# Fitting a Helical Minibinder to a Bifidobacterium Repeat Protein

How do you grip a surface that is oily in one place and acidic right next door? Nonpolar side chains want cover, while carboxylates are costly to bury without a partner. That was the problem posed by our site, on a tetratricopeptide repeat protein from Bifidobacterium.

Here is the target, possibly one domain of the protein: MRKATYKESAKFLDAYKGALKNSPDNPEVLASLGYVLLDRGQYAEAADTLDKAAANGADNPDVLFRAALARYKTKRPFQITLREAEKIIACIDSAIAMEPHPEYLFVKAELIKQLFERRFVRYRERSSDVLAQANSSGLSASDRADLESLLNG

And here is the starting binder, 77 residues long: MLRRLRRREAALASLEPRMGRETRRLYRLAARRARRTRRELRRIARGGGSSRAERRRAERRARQLVEVLEIQIRVLE

Folding the sequences together gives this model.
């Protein structure tokens, strides 16, 4: 069951792809396409598109964060190796270092929980501590609901 | 370029009542990038020691982002 309105997201997908025919290197269009792909559940393509955006100059924190989230979503958590998990979290840490948005902290906490703590593997930070930081930094209820939907969908 | 970016941001903001939940998410991401780019352009306009190359890169980023905002406006029309 698709969770988003098919009509609206398809229009954006088509428009961004059309724009890339004339501006194949525009990193802002690539980033926006990657965001739509992520929302549509096309996780592998989203990750690749967001990497391309970064390579072409859109290496802002939102691009790094959503590329990491896309990679997390390509497989079930138990299929993600500890080495992959560290790379995914390192990418989120790069986004946090640039701008410490509470949404990045919220997702980081979830990944520590799912990829380390549920496997009984120690991580240098506890998911509960990172989650507390996200809450104290002003994570809105609406943003939290959106992130929970992406993480669990 | 600063004026053009602001005009597109304002036009897109006026379309906010027409946005569904997922369109609003894309809009907020674009708005965040637009605010960052405007801060950069304002700093450069004040003559804060920026080079010619730095100015050209900032203006290119702004043009690239304006293309995104124009696409979003067209889709929402």
């Amino acid at each position: 069951m698709r969770k988003a309105t098919y009509k609206e997201s398809a229009k954006f997908l088509d428009a961004y792809k059309g724009a890339l025919k004339n501006s194949p290197d525009n990193p802002e269009v690539l980033a926006s396409l990657g965001y739509v792909l992520l929302d549509r559940g096309q996780y592998a393509e989203a990750a690749d598109t967001l990497d391309k955006a970064a390579a072409n100059g859109a290496d802002n924190p939102d691009v790094l964060f959503r590329a990491a989230l896309a990679r997390y979503k390509t497989k079930r958590p138990f299929q993600i190796t500890l080495r992959e998990a560290e790379k995914i979290i390192a990418c989120i840490d790069s986004a946090i270092a640039m701008e410490p948005h509470p949404e990045y902290l919220f997702v980081k906490a979830e990944l520590i929980k799912q990829l380390f703590e549920r496997r009984f593997v120690r991580y240098r930070e506890r998911s509960s501590d990172v989650l507390a930081q996200a809450n104290s930094s002003g994570l809105s209820a609406s943003d939290r609901a959106d992130l929970e939907s992406l993480l669990n969908g | 370029m600063l004026r053009r970016l602001r005009r597109r941001e304002a036009a897109l903001a006026s379309l906010e009542p027409r946005m569904g939940r997922e369109t609003r998410r894309l809009y907020r991401l674009a708005a965040r990038r637009a605010r960052r780019t405007r801060r950069e352009l304002r700093r450069i306009a004040r003559g804060g020691g920026s080079s010619r190359a730095e100015r050209r890169r900032a203006e290119r980023r702004a043009r690239q982002l304006v293309e995104v905002l124009e696409i979003q406006i067209r889709v929402l029309e």

Every structure and binding effect here was computed, not measured.

Binder helix 2 ran from target F12 past Y35 and V36 toward acids such as D62 and E99. Binder helix 3 lay along target E28, V29, Y16 and F12. Each trial mutated the best binder so far, which I'll call the incumbent.

## 1. R25K/L26I

On helix 2, R25 formed salt bridges with target D39 and D146, while L26 rested against target F12, Y35 and V36. What R25K/L26I did, basically, was leave predicted binding about where it was. Lysine kept only the D39 bridge, and isoleucine let go of Y35, so those lost contacts seemed dispensable. The starting design stayed.

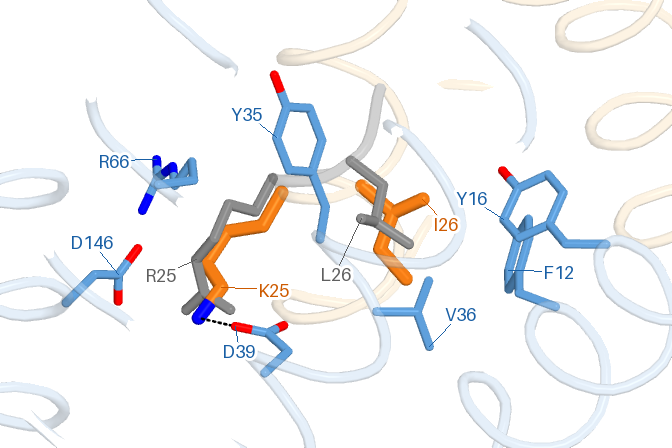
R25K/L26I beside target F12, Y35, V36, D39 and D146, with old side chains gray, new ones orange and target residues blue. Each close-up shows one of several predicted models, with close polar atoms joined by dashes; some don't hold up in repeat predictions, and the text doesn't count them.

## 2. L26F/E67L

This trial paired that same leucine with E67 on helix 3, which hydrogen-bonded to target N26 and leaned on V29. Under L26F/E67L, the modelled interaction was essentially unaffected. Phenylalanine traded target Y35 for D39, and leucine kept only V29. Extra hydrophobic surface apparently bought nothing overall, and neither mutation was kept.

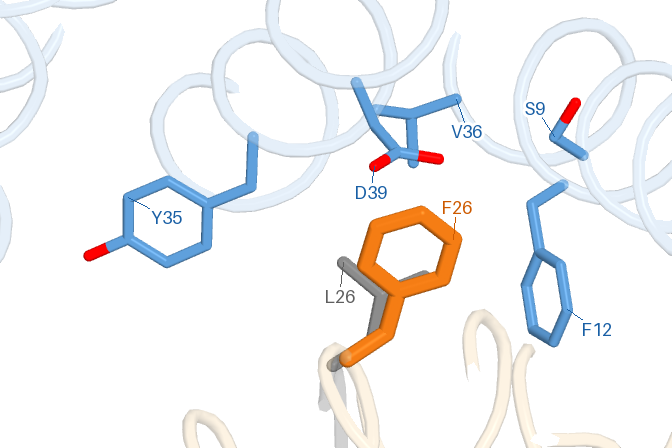
L26F with target F12, Y35, V36 and D39.

## 3. E22V/L26V

E22, on helix 2, only grazed target T5 and D39; L26 still sat against the target's F12, Y35 and V36. The binder was changed by E22V/L26V, and what followed for predicted binding was little net effect. V22 settled against target D39, while the shorter V26 reached only Y35. Gains and losses may have cancelled, and the incumbent stood.

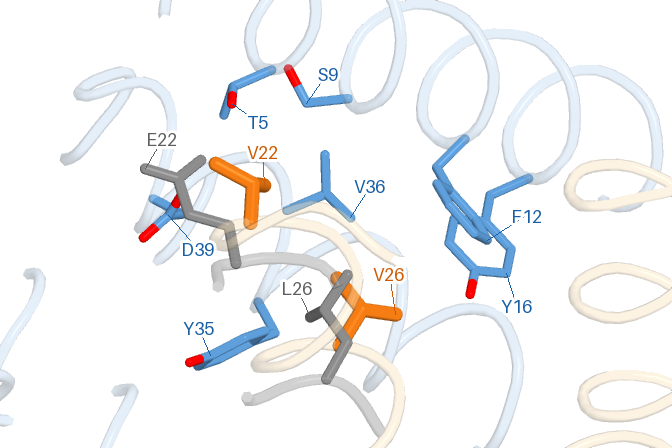
E22V/L26V with target T5, F12, Y35, V36 and D39.

## 4. V75Y

Near the end of helix 3, V75 lay against target K11 and F12. With V75Y on the binder, predicted affinity decreased relative to the incumbent. Tyrosine reached target E8 as well, but the binder's neighbouring L76 came off target F12. The ring probably crowded this corner, and it was dropped.

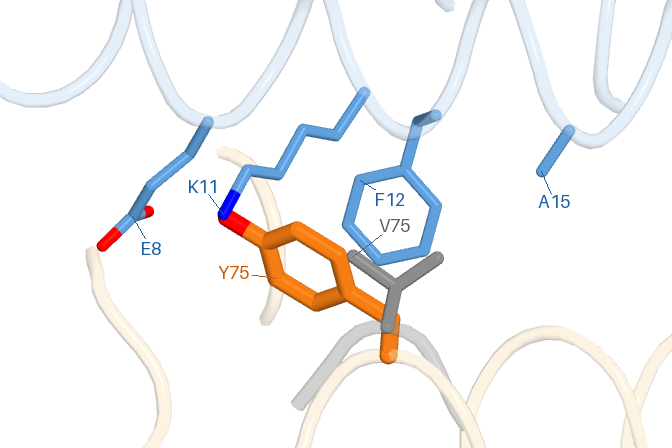
V75Y with target E8, K11, F12 and A15.

## 5. E22M/L26E

Back on helix 2, E22 skimmed target T5 and D39, and L26 covered the patch around target F12. What E22M/L26E did was boost predicted binding. Methionine packed against both T5 and D39, and the new glutamate gave up the leucine's packing for a hydrogen bond to target Y16.

Plausibly, it helped to replace an acid near target D39 with a flexible nonpolar chain, and to offer the tyrosine hydroxyl a partner. We can't divide the credit. Both mutations entered the new incumbent.

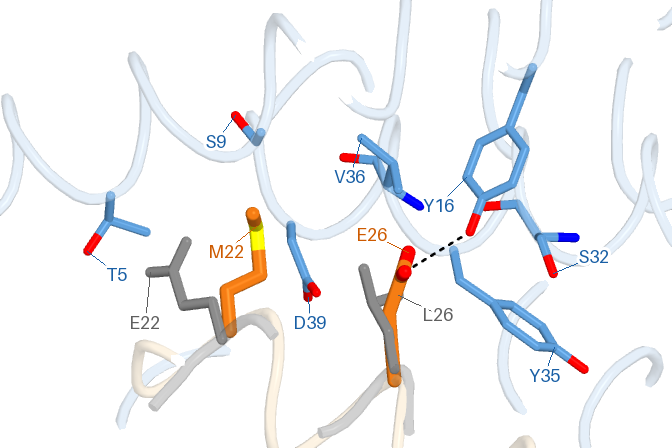
E22M/L26E with target T5, Y16, Y35, V36 and D39.

## 6. R21T/R36K

These arginines sat far apart on helix 2. R21 now only brushed target D146, whereas R36 lay on target N60 and P61 and bridged to E99. Under R21T/R36K, the predicted interaction was strongly disfavoured. The binder shifted, leaving threonine scarcely in contact and lysine without a stable partner. Lysine keeps the charge but lacks arginine's broad hydrogen-bonding head, which may have mattered, though R21T could also be responsible. Both were discarded.

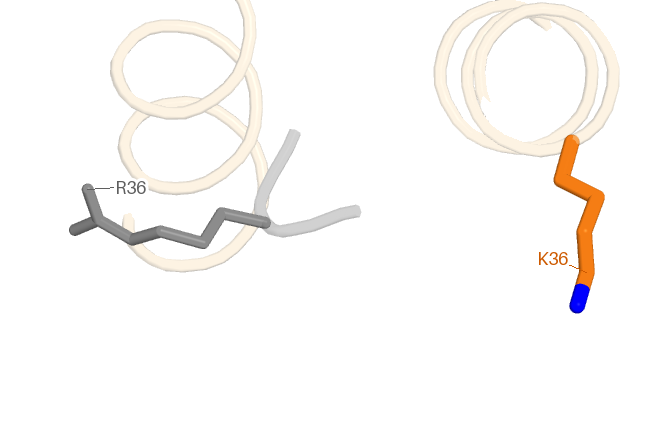
R36K, with the earlier binder overlaid on the variant's pose and no target residue near enough to draw.

## 7. R21E/V68F

R21 had its light contact with target D146, and V68, on helix 3, sat against target E28 and V29. We come to R21E/V68F, and what followed for predicted binding was severe impairment. No reliable pose emerged, so there were no contacts to interpret. An acid near D146 or a ring in a valine's space could each be at fault. The incumbent remained.

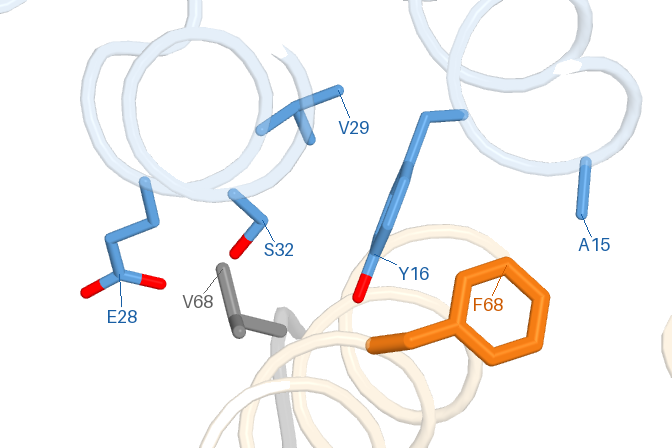
V68F with target Y16, E28, V29 and S32.

## 8. Q64N

Q64, on helix 3, rested across target N26, P27 and E28. With Q64N, computed affinity roughly matched the incumbent's. The shorter amide lost P27 but held the other two, and binder R36 gained a bridge to target D62. The extra reach seemed optional, but glutamine stayed.

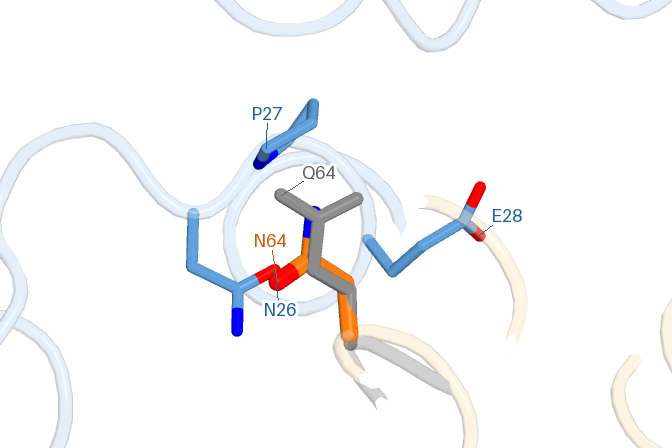
Q64N with target N26, P27 and E28.

## 9. R61E/V75T

Along helix 3, R61 hardly met target E28, and V75 touched target K11 and F12. What R61E/V75T did, basically, was leave expected binding as it was. Glutamate made no lasting contact, while threonine kept both of valine's, presumably because the two are nearly the same shape. Neither was carried forward.

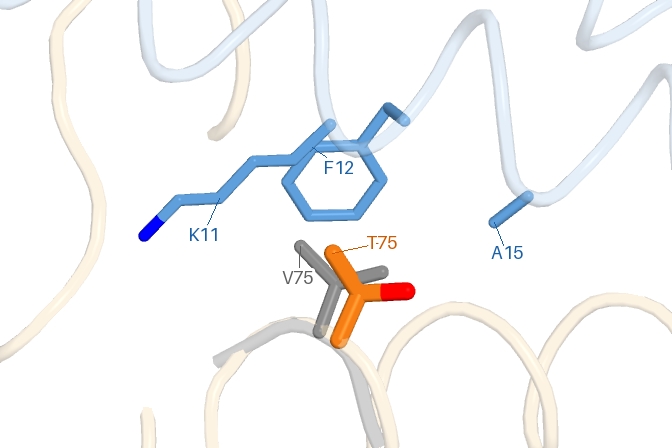
V75T with target K11, F12 and A15.

## 10. R61M

Here R61, with its glancing contact to target E28, was mutated alone. Under R61M, the modelled interaction was heavily disfavoured, and the incumbent stayed. The variant had no trustworthy pose. The contacts don't explain this, and lost charge is a poor explanation too, since glutamate had been tolerated here alongside V75T.

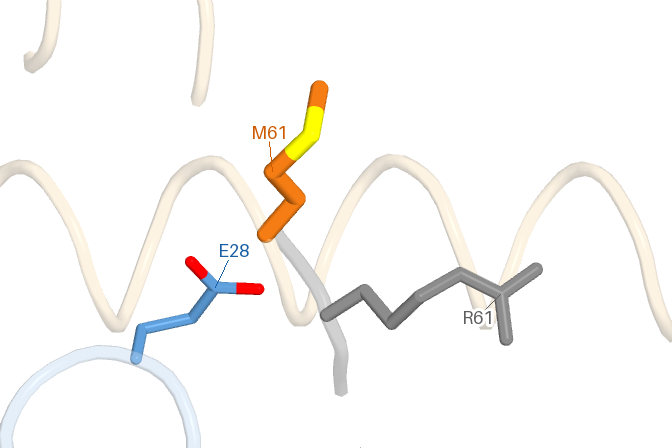
R61M near target E28, with the variant overlaid on the earlier design's pose.

## 11. R36D/L65I

R36 engaged target N60, P61 and E99, while L65, on helix 3, now just skirted target E28. The binder was changed by R36D/L65I, and predicted binding suffered badly. The pose changed; isoleucine packed on E28, but aspartate found no steady partner. Both failures involving R36 suggested that this acidic region wanted arginine, although neither isolated it. The pair was rejected.

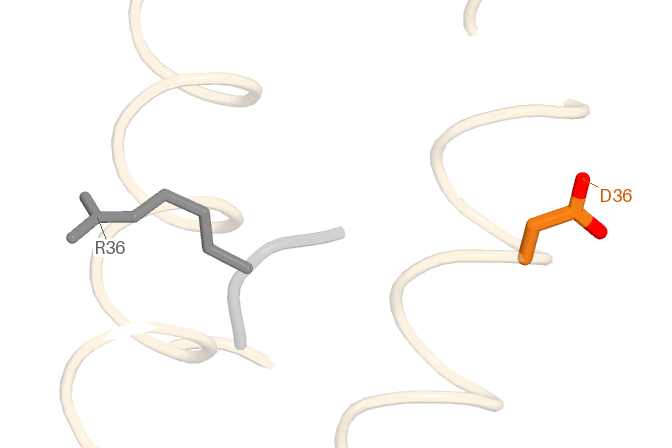
R36D, with the earlier binder superposed on the variant's pose and no target residue close enough to show.

## 12. T23A

T23, early in helix 2, hydrogen-bonded to target E8 and touched F12. With T23A, predicted affinity increased relative to the incumbent. Alanine kept the F12 contact, and the binder's backbone at both 22 and 23 now hydrogen-bonded to target E8. A smaller side chain probably let the carboxylate approach the start of the helix, where backbone NH groups are exposed. This became the incumbent.

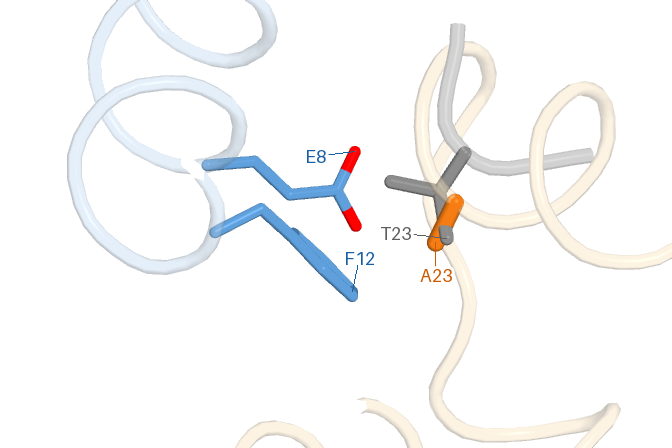
T23A with target E8 and F12.

## 13. L65K

L65 still made only marginal contact with target E28. What L65K did was reduce predicted binding. Lysine packed on E28 and formed a salt bridge with it, while binder L29 lost touch with target R66. An exposed ion pair may scarcely repay the water it displaces, though the contacts don't settle the cause. Leucine stayed.

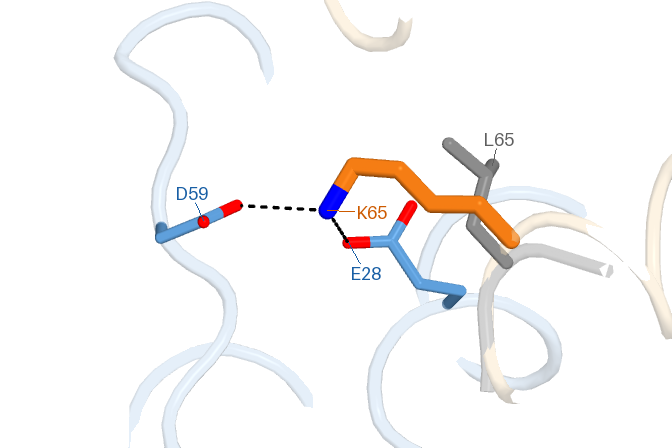
L65K with target E28 and D59.

## 14. R32W

R32, on helix 2, bridged to target D62 and E103 and both packed against and hydrogen-bonded to H101. Under R32W, the predicted interaction was disfavoured. Tryptophan lay on target N60, P61 and D62 without those polar bonds, and binder R36 lost its bridge to target E99. Aromatic packing seemed a poor substitute for charge among these acids, so arginine stayed.

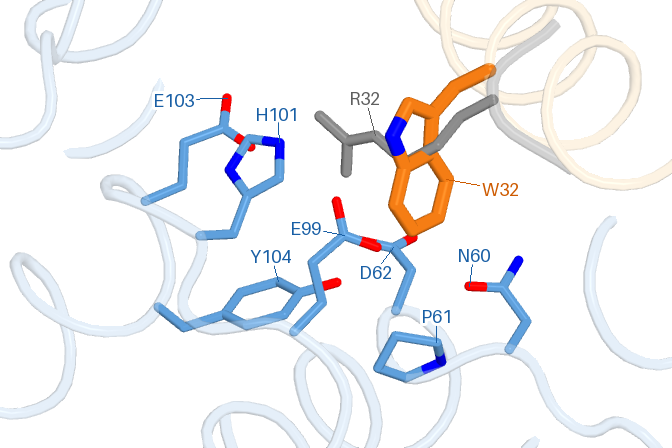
R32W with target N60, P61, D62, E99, H101 and E103.

## 15. A23L

A23 touched target F12, with its backbone bonded to target E8. The binder was changed by A23L, and what followed for predicted binding was impairment. Leucine still met F12, but the backbone bonds from binder 22 and 23 to E8 disappeared. With threonine and leucine both trailing alanine, bulk was the likely problem. Alanine was retained.

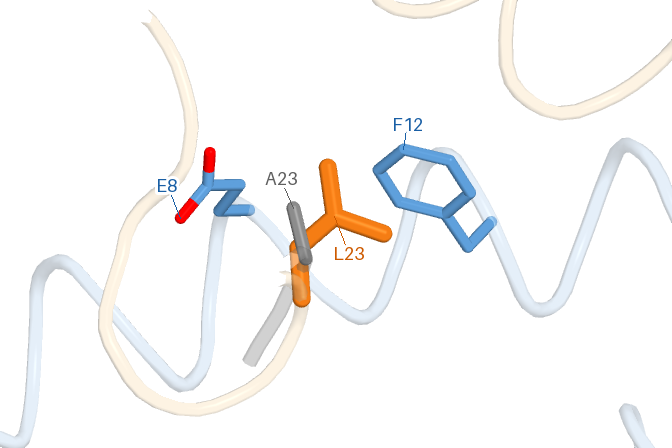
A23L with target E8 and F12.

## 16. E26D/E67P

E26 hydrogen-bonded to target Y16 and touched V36, close to the like-charged D39. E67 contacted target N26 and V29. With E26D/E67P, computed affinity stayed about level with the incumbent's. Aspartate kept the Y16 bond without the close approach to D39, while proline made little contact. The backbone bonds to target E8 went too, perhaps offset by eased repulsion and new helix 3 contacts. Neither mutation was adopted.

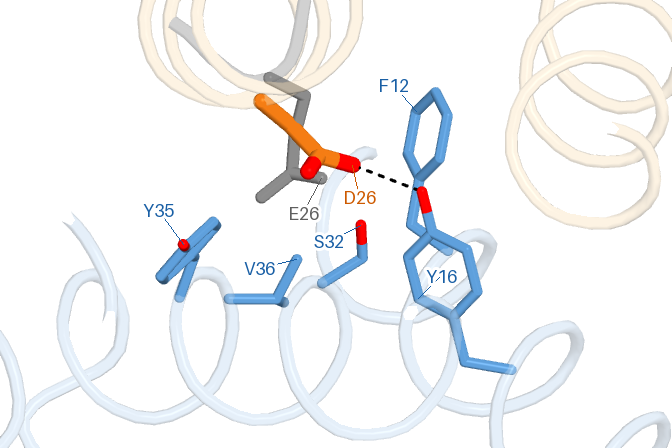
E26D with target F12, Y16, Y35 and V36.

## 17. Q72S

Q72, on helix 3, lay against target F12 and hydrogen-bonded to Y16. What Q72S did, basically, was leave predicted binding much the same. Serine scarcely reached either residue. Perhaps the bond was expendable because binder E26 also partnered that tyrosine. The incumbent held.

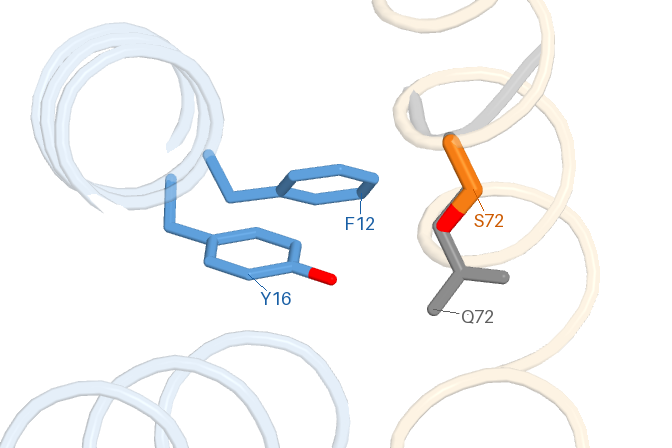
Q72S with target F12 and Y16.

## 18. R33Q

R33, on helix 2, bridged to target E28, hydrogen-bonded to S32 and touched N60. Under R33Q, the modelled interaction was favoured. Glutamine packed against and hydrogen-bonded to both E28 and N60. Elsewhere, binder R36 gained a bridge to target D62, and binder E26 added contacts with target Y16 and V36. A shorter, neutral amide may have seated the helix better, and the variant became the incumbent.

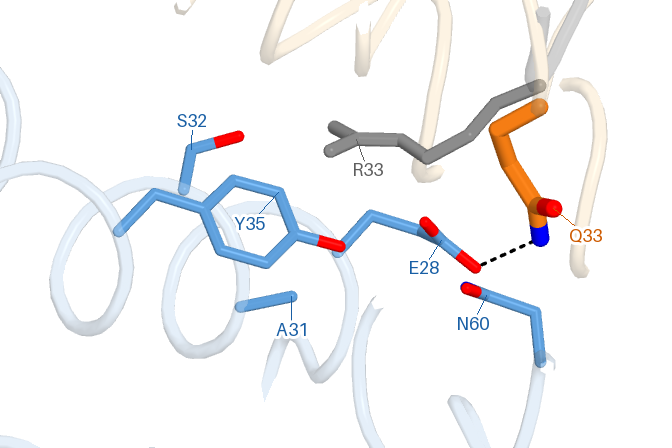
R33Q with target E28, S32, Y35 and N60.

## 19. V68I

V68 still rested on target E28 and V29. The binder was changed by V68I, and predicted binding was impaired. Isoleucine also reached target Y16, but binder E26 lost its packing there, and binder Q33 its packing on target E28. Even one extra carbon may have crowded the neighbours, consistent with the V68F double mutant. Valine stayed.

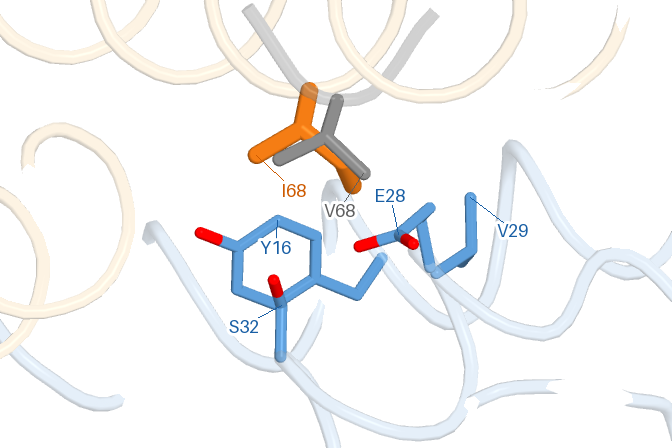
V68I with target Y16, E28, V29 and S32.

## What the predictions favor

The best design came from trial 18 and carried E22M/T23A/E26 in place of L26/R33Q, that is, four mutations on helix 2. Its predicted binding was far better than the start's, with a confidently modelled interface.

Here is its sequence: MLRRLRRREAALASLEPRMGRMARREYRLAARQARRTRRELRRIARGGGSSRAERRRAERRARQLVEVLEIQIRVLE

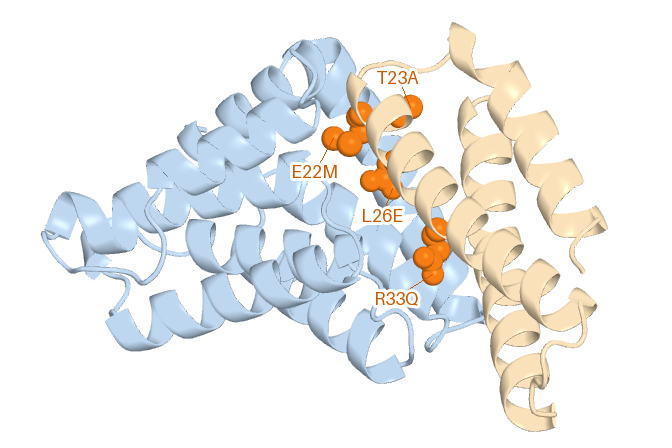
The whole final complex, with the target pale blue, the binder pale orange and side chains that differ from the start as orange spheres.

So what did this target want? Early in binder helix 2, the predictions favored alanine at 23, leaving room for target E8 to meet the backbone. They also favored methionine at 22 together with an acid at 26 facing target Y16. Farther along, they favored arginine at 32 and probably at 36, against target D62, E99 and E103, with neutral glutamine at 33 between target E28 and N60. Binder R25 and R28 supplied further salt bridges, and L29 covered target Y35.

On helix 3, they favored compact side chains at 68 and 75. Binder I71 and L76, never varied, completed the nonpolar face against target A15, Y16 and F12, while 64, 67 and 72 were forgiving.

The things to avoid, by these predictions, were extra bulk at binder 23, 68 or 75, tryptophan at 32, lysine at 65 and, for reasons unknown, methionine at 61. An added contact or salt bridge was no guarantee of better predicted binding; it seemed to matter just as much whether the rest of the interface kept its fit.